Q: The target is a GIY-YIG nuclease family protein from Ruminococcus sp.

Target sequence: MYYVYILRCSGDRLYTGITTDPARRLREHSGDCAGGAKFTRAYKPDSYEALWQTDTRSRAQSLEYRIKKLERSRKTALIADNSLMEEYFGAELSGAFTRLSVSDKEI

Starting minibinder sequence: SEEELFKMLMKQFGGDQEIAPDLREDFEGFLRFMRENGLDNKSPDEILDMFHDYLDYLQEEEQQQ

A model of the two together, with the target as the first chain:
């Protein structure tokens, strides 16, 4: 399984990425594992704001890129209202993803 | 060639034609950055890996505005 995520970092910044293991990826961003992302070294991660699951890497990479290109206000709206997935990206792409709930005890 | 590299990149994104114009623009900007900094002698696989780092850089720079 592949996951697309939005991570809230220090300085009220949002980072979008992909992973096969969200719990491990969050530890990598926080410095629990070697090789944290260059971006998160400058801005310490806080928590996942959003998490989507899909079954192919290429779909994950497509959604990641589209979310990266969104203005911040649209990213924030999407975090709060997943129905915007279809409005922003179309039914075919959005239908390939399942939005997962995020919780500190789950991640 | 640049076109061959872009075809490889599009395959990584599942042939998503809706992002293709923006992706090409970002990739062309990245290749200009590579040439200006003397990094234009890398292998195709290295170039694509570095491009993904470039996309992360663009994301960071955008949020500083």
């Amino acid at each position: 399984m592949y996951y697309v995520y939005i991570l809230r970092c220090s300085g009220d910044r949002l980072y979008t990425g992909i992973t096969t293991d969200p719990a491990r990826r969050l530890r990598e961003h926080s410095g629990d594992c070697a090789g944290g992302a260059k971006f998160t070294r400058a801005y310490k991660p806080d928590s996942y704001e959003a998490l989507w699951q899909t079954d192919t890497r290429s779909r994950a990479q497509s959604l990641e890129y589209r979310i990266k290109k969104l203005e911040r206000s649209r990213k924030t709206a999407l975090i709060a209202d997943n129905s915007l997935m279809e409005e922003y990206f179309g039914a075919e792409l959005s239908g390939a993803f399942t939005r997962l709930s995020v919780s500190d005890k789950e991640i | 060639s640049e076109e061959e590299l872009f075809k490889m990149l599009m395959k990584q994104f599942g042939g998503d034609q809706e992002i293709a114009p923006d992706l090409r623009e970002d990739f062309e900007g990245f290749l200009r950055f590579m040439r200006e900094n003397g990094l234009d002698n890398k292998s195709p696989d290295e170039i694509l890996d570095m491009f993904h780092d470039y996309l992360d850089y663009l994301q960071e720079e955008e949020q500083q505005q």

A: All structures and effects on binding here are computed estimates, not measured results.

Q: The first round tries Asp16→Phe and Glu62→Tyr in the binder. Affinity-enhancing, affinity-reducing or affinity-neutral?

A: Affinity-reducing, by prediction. In the binder's loop, Phe16 lies against target Arg59 and Ser62 but gives up aspartate's salt bridge to Arg66. Tyr62, in helix 3, gains a hydrogen bond to target Lys69, which apparently cannot compensate. The starting design remains the incumbent.

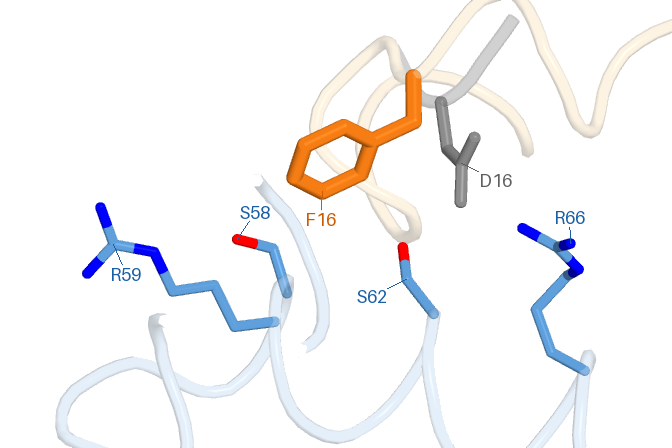
Asp16→Phe near target Arg59, Ser62 and Arg66, with the old side chain gray, the new one orange and target residues blue. Here and below, any dashes link polar atoms that lie close in one sampled model; some don't hold up in repeat predictions, and the text doesn't count them.

Q: How do Phe33→Leu and Gln63→Val affect binding?

A: Positively, as predicted, and both are kept. Neither residue at position 33, in helix 2, steadily touches the target. In helix 3, Val63 still rests against target Arg13 but loses glutamine's hydrogen bonds to Arg13 and Leu14. The contacts do not explain the gain.

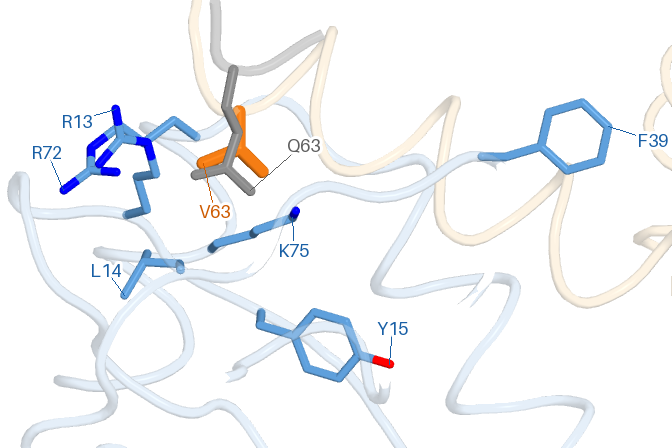
Gln63→Val near target Arg13 and Leu14.

Q: Do Ile19→Lys and Tyr54→Trp compromise recognition?

A: Yes, severely in the prediction, which finds no reliable binding mode. Ile19, in helix 2, lies against target Tyr65 and Arg66, where lysine would put like charges together. Tyr54, in helix 3, has no lasting target contact, though a bulkier ring could also contribute.

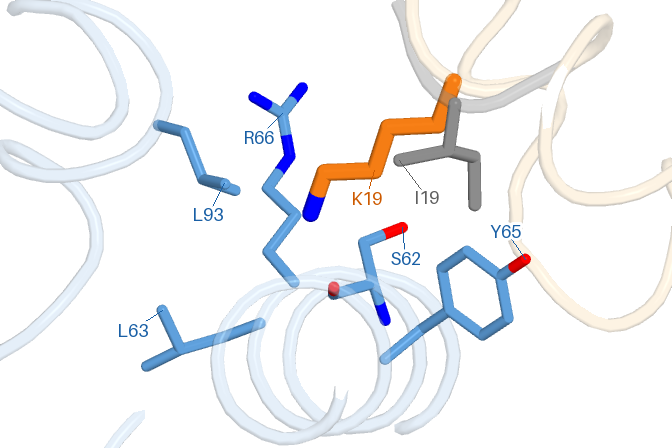
Ile19→Lys, laid onto the earlier design's pose, near target Tyr65 and Arg66.

Q: Gain, loss or no change from Ile19→Asp and Asp56→Leu?

A: A large predicted loss, with placement uncertain. Ile19 again gives way to a charged residue, probably removing nonpolar cover from target Tyr65. In helix 3, Asp56 hydrogen-bonds to target Tyr15 and forms a salt bridge with Lys68; leucine's side chain can do neither.

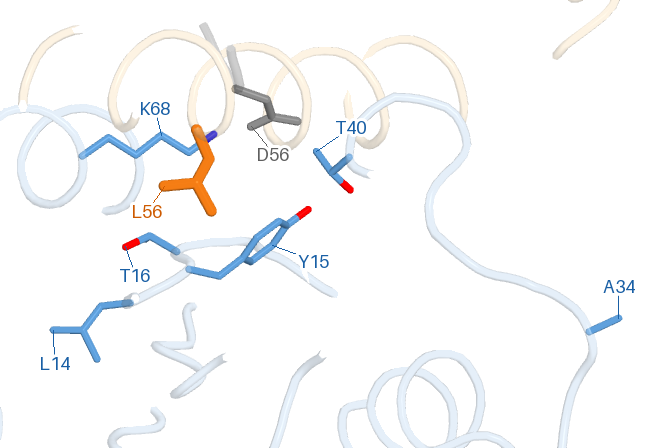
Asp56→Leu near target Tyr15 and Lys68.

Q: Do Glu18→Ser and Gln59→Arg make the binder stick better?

A: No, predicted binding is far worse, and no convincing complex emerges. Glu18, in helix 2, lies against target Arg66. Gln59, in helix 3, hydrogen-bonds to target Thr16 beside Lys68, so arginine there may suffer both crowding and repulsion.

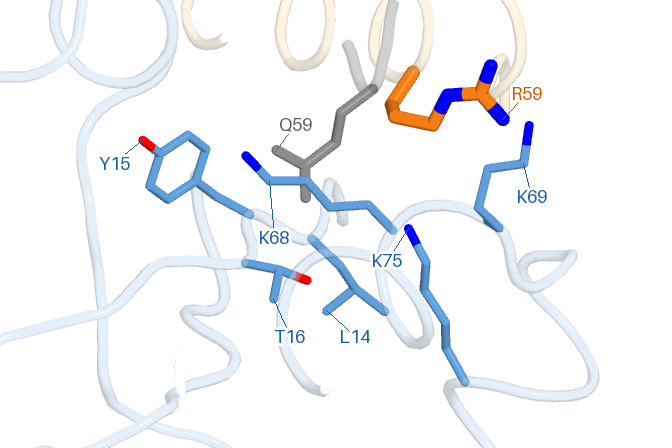
Gln59→Arg near target Thr16, Lys68 and Lys75.

Q: How would you categorise His52→Asp with Val63→Ala?

A: Affinity-reducing, as modelled. Position 52, in helix 3, only grazes target Gln61 either way. Alanine hardly reaches target Arg13, which valine rests against, and binder Asp56 loses its packing against target Tyr15. Thinner contact may outweigh a salt bridge gained between binder Glu18 and target Arg66.

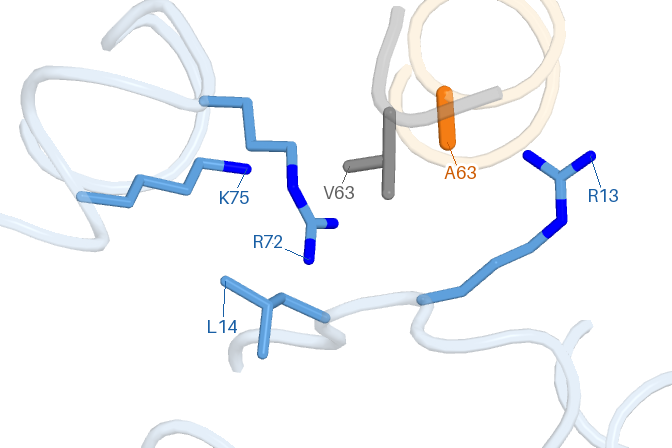
Val63→Ala near target Arg13 and Leu14.

Q: What is the effect of Phe13→Val and Glu60→Asp?

A: Strongly negative in the prediction, with no dependable pose. Phe13, in helix 1, lies across target Gln61 and Tyr65, while Glu60, in helix 3, reaches target Tyr43. Both replacements are shorter and may fall short of those partners.

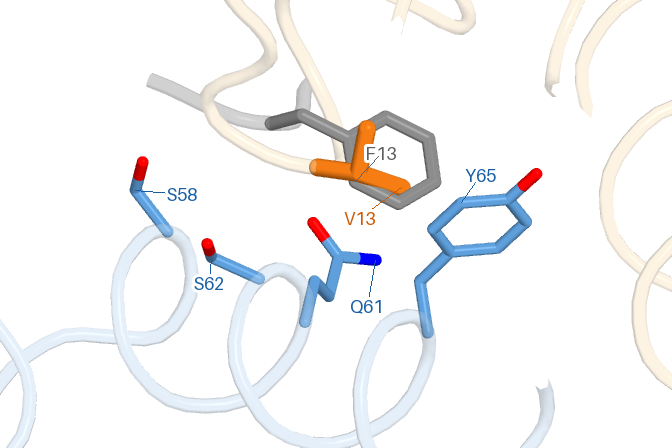
Phe13→Val near target Gln61, Ser62 and Tyr65.

Q: Is recognition compromised by Asp16→Ser and Glu18→Tyr?

A: Yes, predicted recognition falls sharply, and the binder cannot be placed with confidence. Asp16 forms a salt bridge with target Arg66, and Glu18 lies against the same arginine. Removing both acids plausibly leaves its positive charge without a partner.

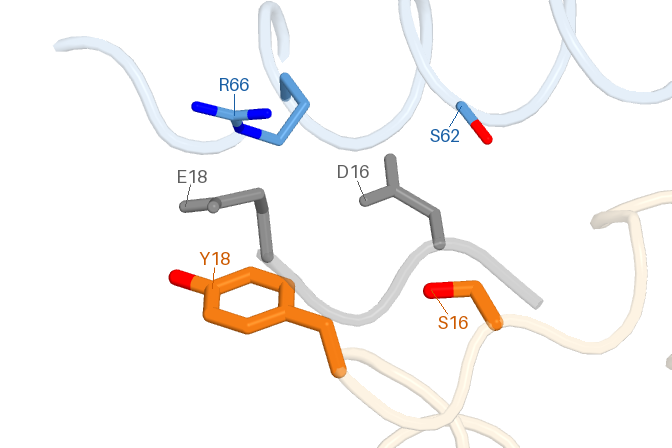
Asp16→Ser and Glu18→Tyr near target Ser62 and Arg66.

Q: Asp26→Gly and Asp56→Ser: gain, loss or no change?

A: A large computed loss. In helix 2, Gly26 gives up aspartate's hydrogen bond to target Tyr65 and salt bridge to Lys69, and may loosen the helix. Ser56 loses target Tyr15 and only brushes Lys68. The binder shifts and its Asp22 takes over Asp26's partners, apparently to little benefit.

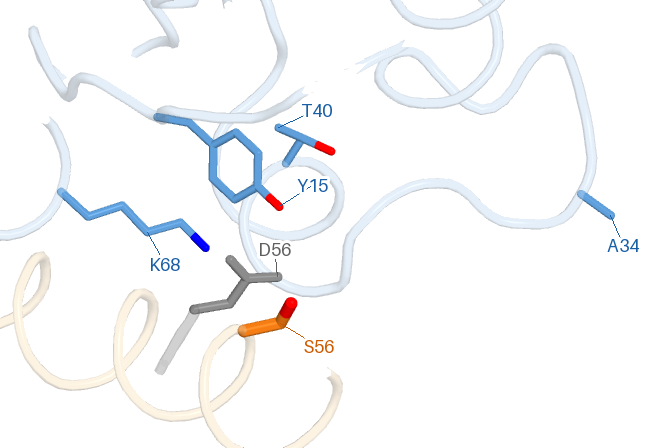
Asp56→Ser near target Tyr15 and Lys68.

Q: Does the binder hold on better with Asn37→Gln and Gln59→Glu?

A: Yes, predicted binding improves, and both join the incumbent. Glu59 preserves glutamine's packing and hydrogen bonds to target Thr16, while its charge adds salt bridges to Lys68 and Lys75. That is the likely source of the gain, since position 37, in helix 2, stays off the interface, but neither substitution is tried alone.

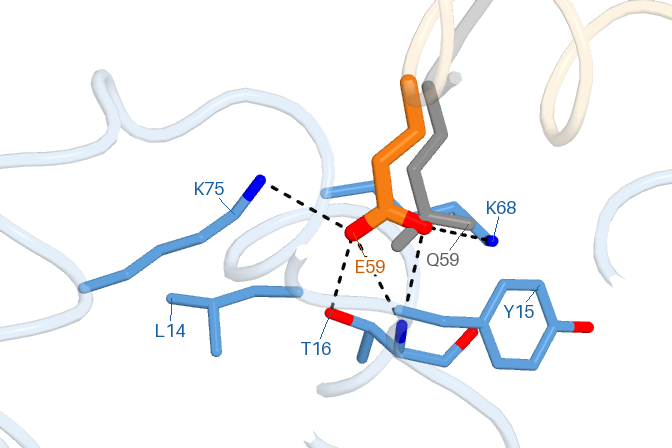
Gln59→Glu near target Thr16, Lys68 and Lys75.

Q: Which category fits Gln12→Lys with Leu23→Tyr?

A: Strongly affinity-reducing, by prediction, leaving the binding mode unresolved. Gln12, in helix 1, only skims target Ser58 and Gln61. Leu23, in helix 2, packs against target Tyr65 and hydrogen-bonds to it through the backbone; a larger ring may not fit there.

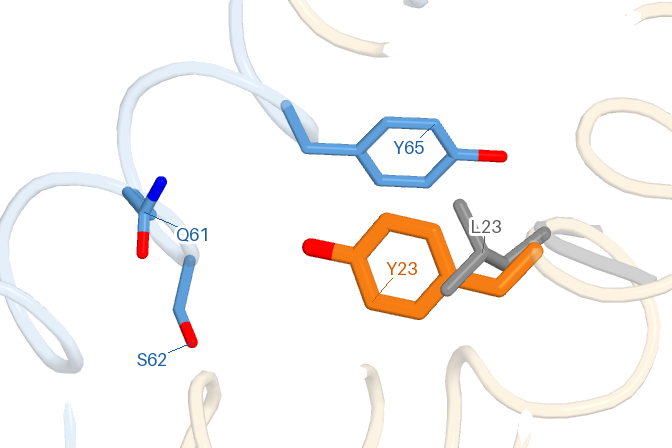
Leu23→Tyr near target Gln61, Ser62 and Tyr65.

Q: And the effect of Leu23→Phe with Leu55→Asp?

A: Very negative, as modelled, without a trustworthy pose. Leu23 and helix 3's Leu55 both pack against target Tyr65. Phenylalanine may crowd that site, as tyrosine might, while aspartate puts a charge into a nonpolar contact.

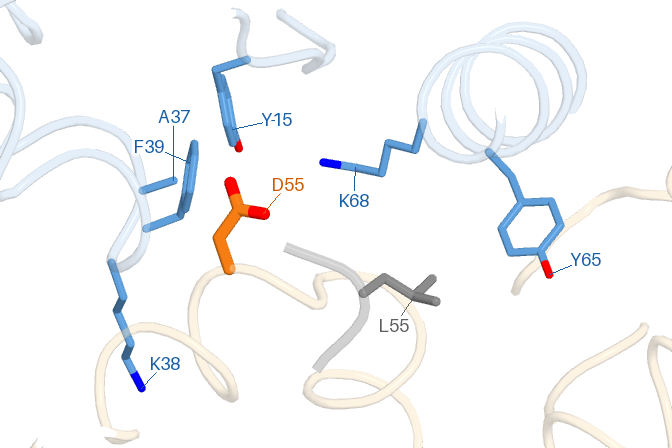
Leu55→Asp, laid onto the earlier design's pose, near target Tyr65 and Lys68.

Q: Do Glu61→Gln and Val63→Asp compromise recognition?

A: No, predicted recognition improves, and both are carried forward. Val63 has no steady target contact by now, whereas Asp63 forms salt bridges with target Arg13 and Arg72 and hydrogen-bonds to the Leu14 backbone. An acid seems well suited to this basic patch, although Gln61, in helix 3 and off the interface, may contribute too.

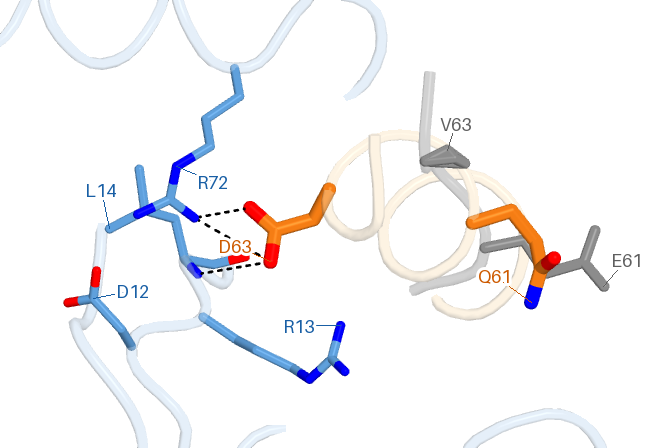
Val63→Asp and Glu61→Gln, with target Arg13, Leu14 and Arg72.

Q: Is Asp56→Asn with Gln64→Asn a gain, a loss or no change?

A: A predicted loss. Neutral Asn56 still touches target Tyr15 but no longer hydrogen-bonds to it, and the salt bridge to Lys68 becomes a hydrogen bond. Position 64, near the binder's end, only grazes the target either way, so the missing charge is the likelier cause.

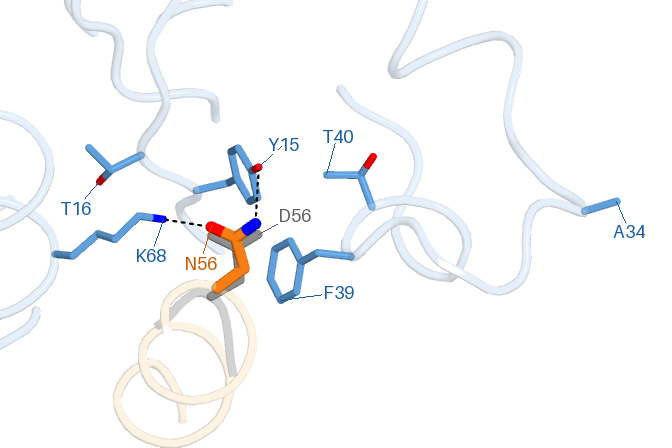
Asp56→Asn near target Tyr15, Ala34 and Lys68.

Q: Do Gly15→Asn and Asp22→Pro make it stick better?

A: No, predicted binding stays roughly where it is, and neither is kept. Loop position 15 makes no steady target contact. In helix 2, Pro22 loses aspartate's packing against target Tyr65 but keeps the backbone hydrogen bond, suggesting that this side chain matters little.

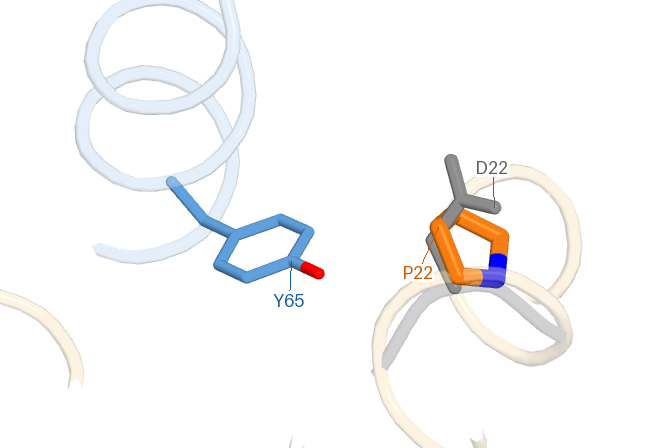
Asp22→Pro beside target Tyr65.

Q: How do you categorise Lys7→Arg and Tyr54→Phe?

A: About affinity-neutral, as computed, so the incumbent stays. Position 7, in helix 1, remains off the interface. Tyr54 now packs against target Phe39, and phenylalanine does the same, so the hydroxyl appears dispensable.

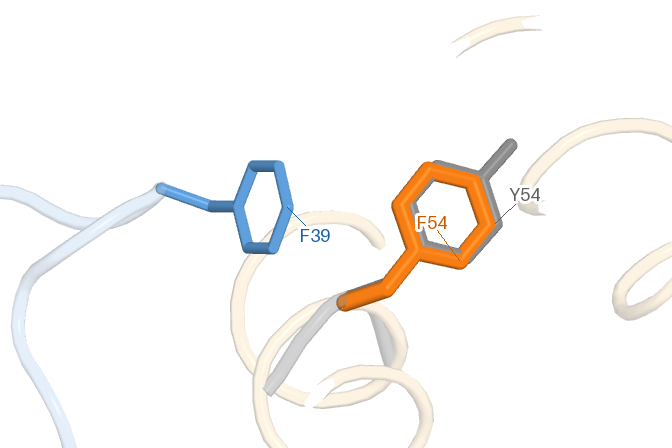
Tyr54→Phe beside target Phe39.

Q: What is the effect of Asp56→Glu and Glu60→Gln?

A: Negative, by prediction. Glu56 keeps the hydrogen bond to target Tyr15 but loses the Lys68 salt bridge, so charge alone seems insufficient. Gln60 trades hydrogen bonds to target Tyr43 and the Arg41 backbone for ones to Arg13 and Leu14, and binder Asp63 loses its salt bridge to target Arg13.

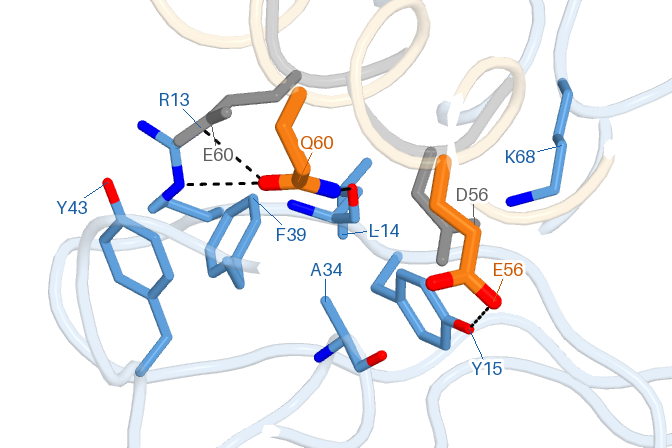
Glu60→Gln and Asp56→Glu near target Arg13, Tyr15, Tyr43 and Lys68.

Q: Do Asp26→Ser and Glu59→Asp compromise recognition?

A: Yes, heavily in the prediction, which settles on no credible pose. Serine cannot replace Asp26's salt bridge to target Lys69. Asp59 keeps the charge but may be too short to link target Thr16, Lys68 and Lys75 as glutamate does.

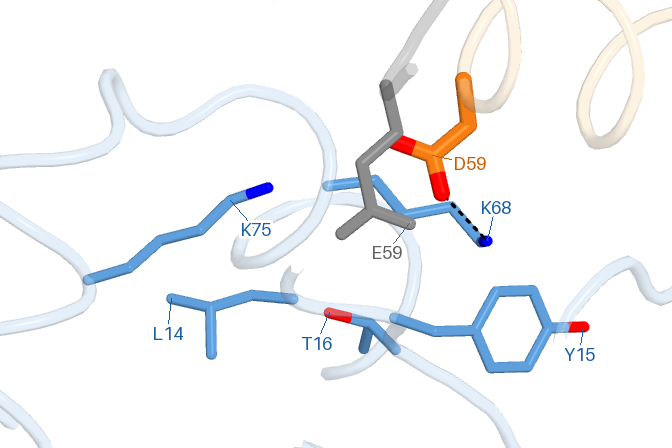
Glu59→Asp near target Thr16, Lys68 and Lys75.

Q: Which design is best overall?

A: The incumbent, which differs from the start by Phe33→Leu, Asn37→Gln, Gln59→Glu, Glu61→Gln and Gln63→Asp. It is predicted to bind far better, with a confidently modelled interface.

Final sequence: SEEELFKMLMKQFGGDQEIAPDLREDFEGFLRLMREQGLDNKSPDEILDMFHDYLDYLEEQEDQQ

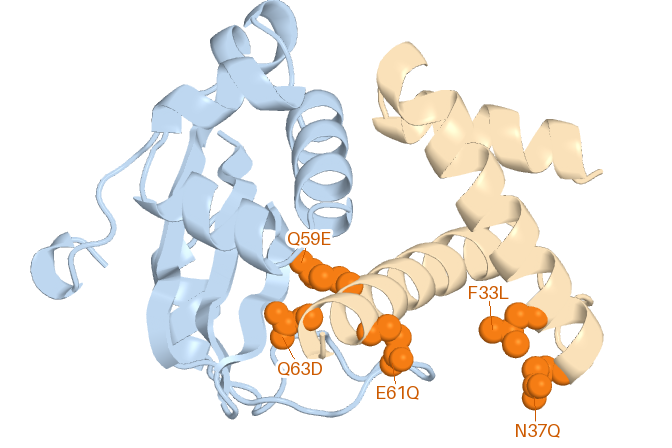
The whole final complex, target pale blue and binder pale orange, with side chains that differ from the start as orange spheres.

Q: What does this target want from a binder?

A: The predictions favor acids of the right length facing its basic residues. In helix 3, that means Asp56 for target Tyr15 and Lys68, Glu59 for target Thr16, Lys68 and Lys75, and Asp63 for target Arg13 and Arg72. Binder Glu60 adds hydrogen bonds at target Arg41 and Tyr43. Elsewhere, binder Asp16 and Glu18 pair with target Arg66, and Asp26 with target Tyr65 and Lys69.

They also favor nonpolar packing around target Tyr65, from binder Phe13, Ile19, Leu23 and Leu55. Target Phe39 meets further binder side chains, including Phe30, Leu33, Tyr57 and either tyrosine or phenylalanine at 54.

Because substitutions come in pairs, each position's role is an inference. Still, the predictions argue against neutralising those acids, changing their length at 56, 59 or 60, or putting a positive charge at 59. Around target Tyr65, they disfavor a smaller side chain at binder position 13, aromatic rings at 23, and charges at 19 or 55.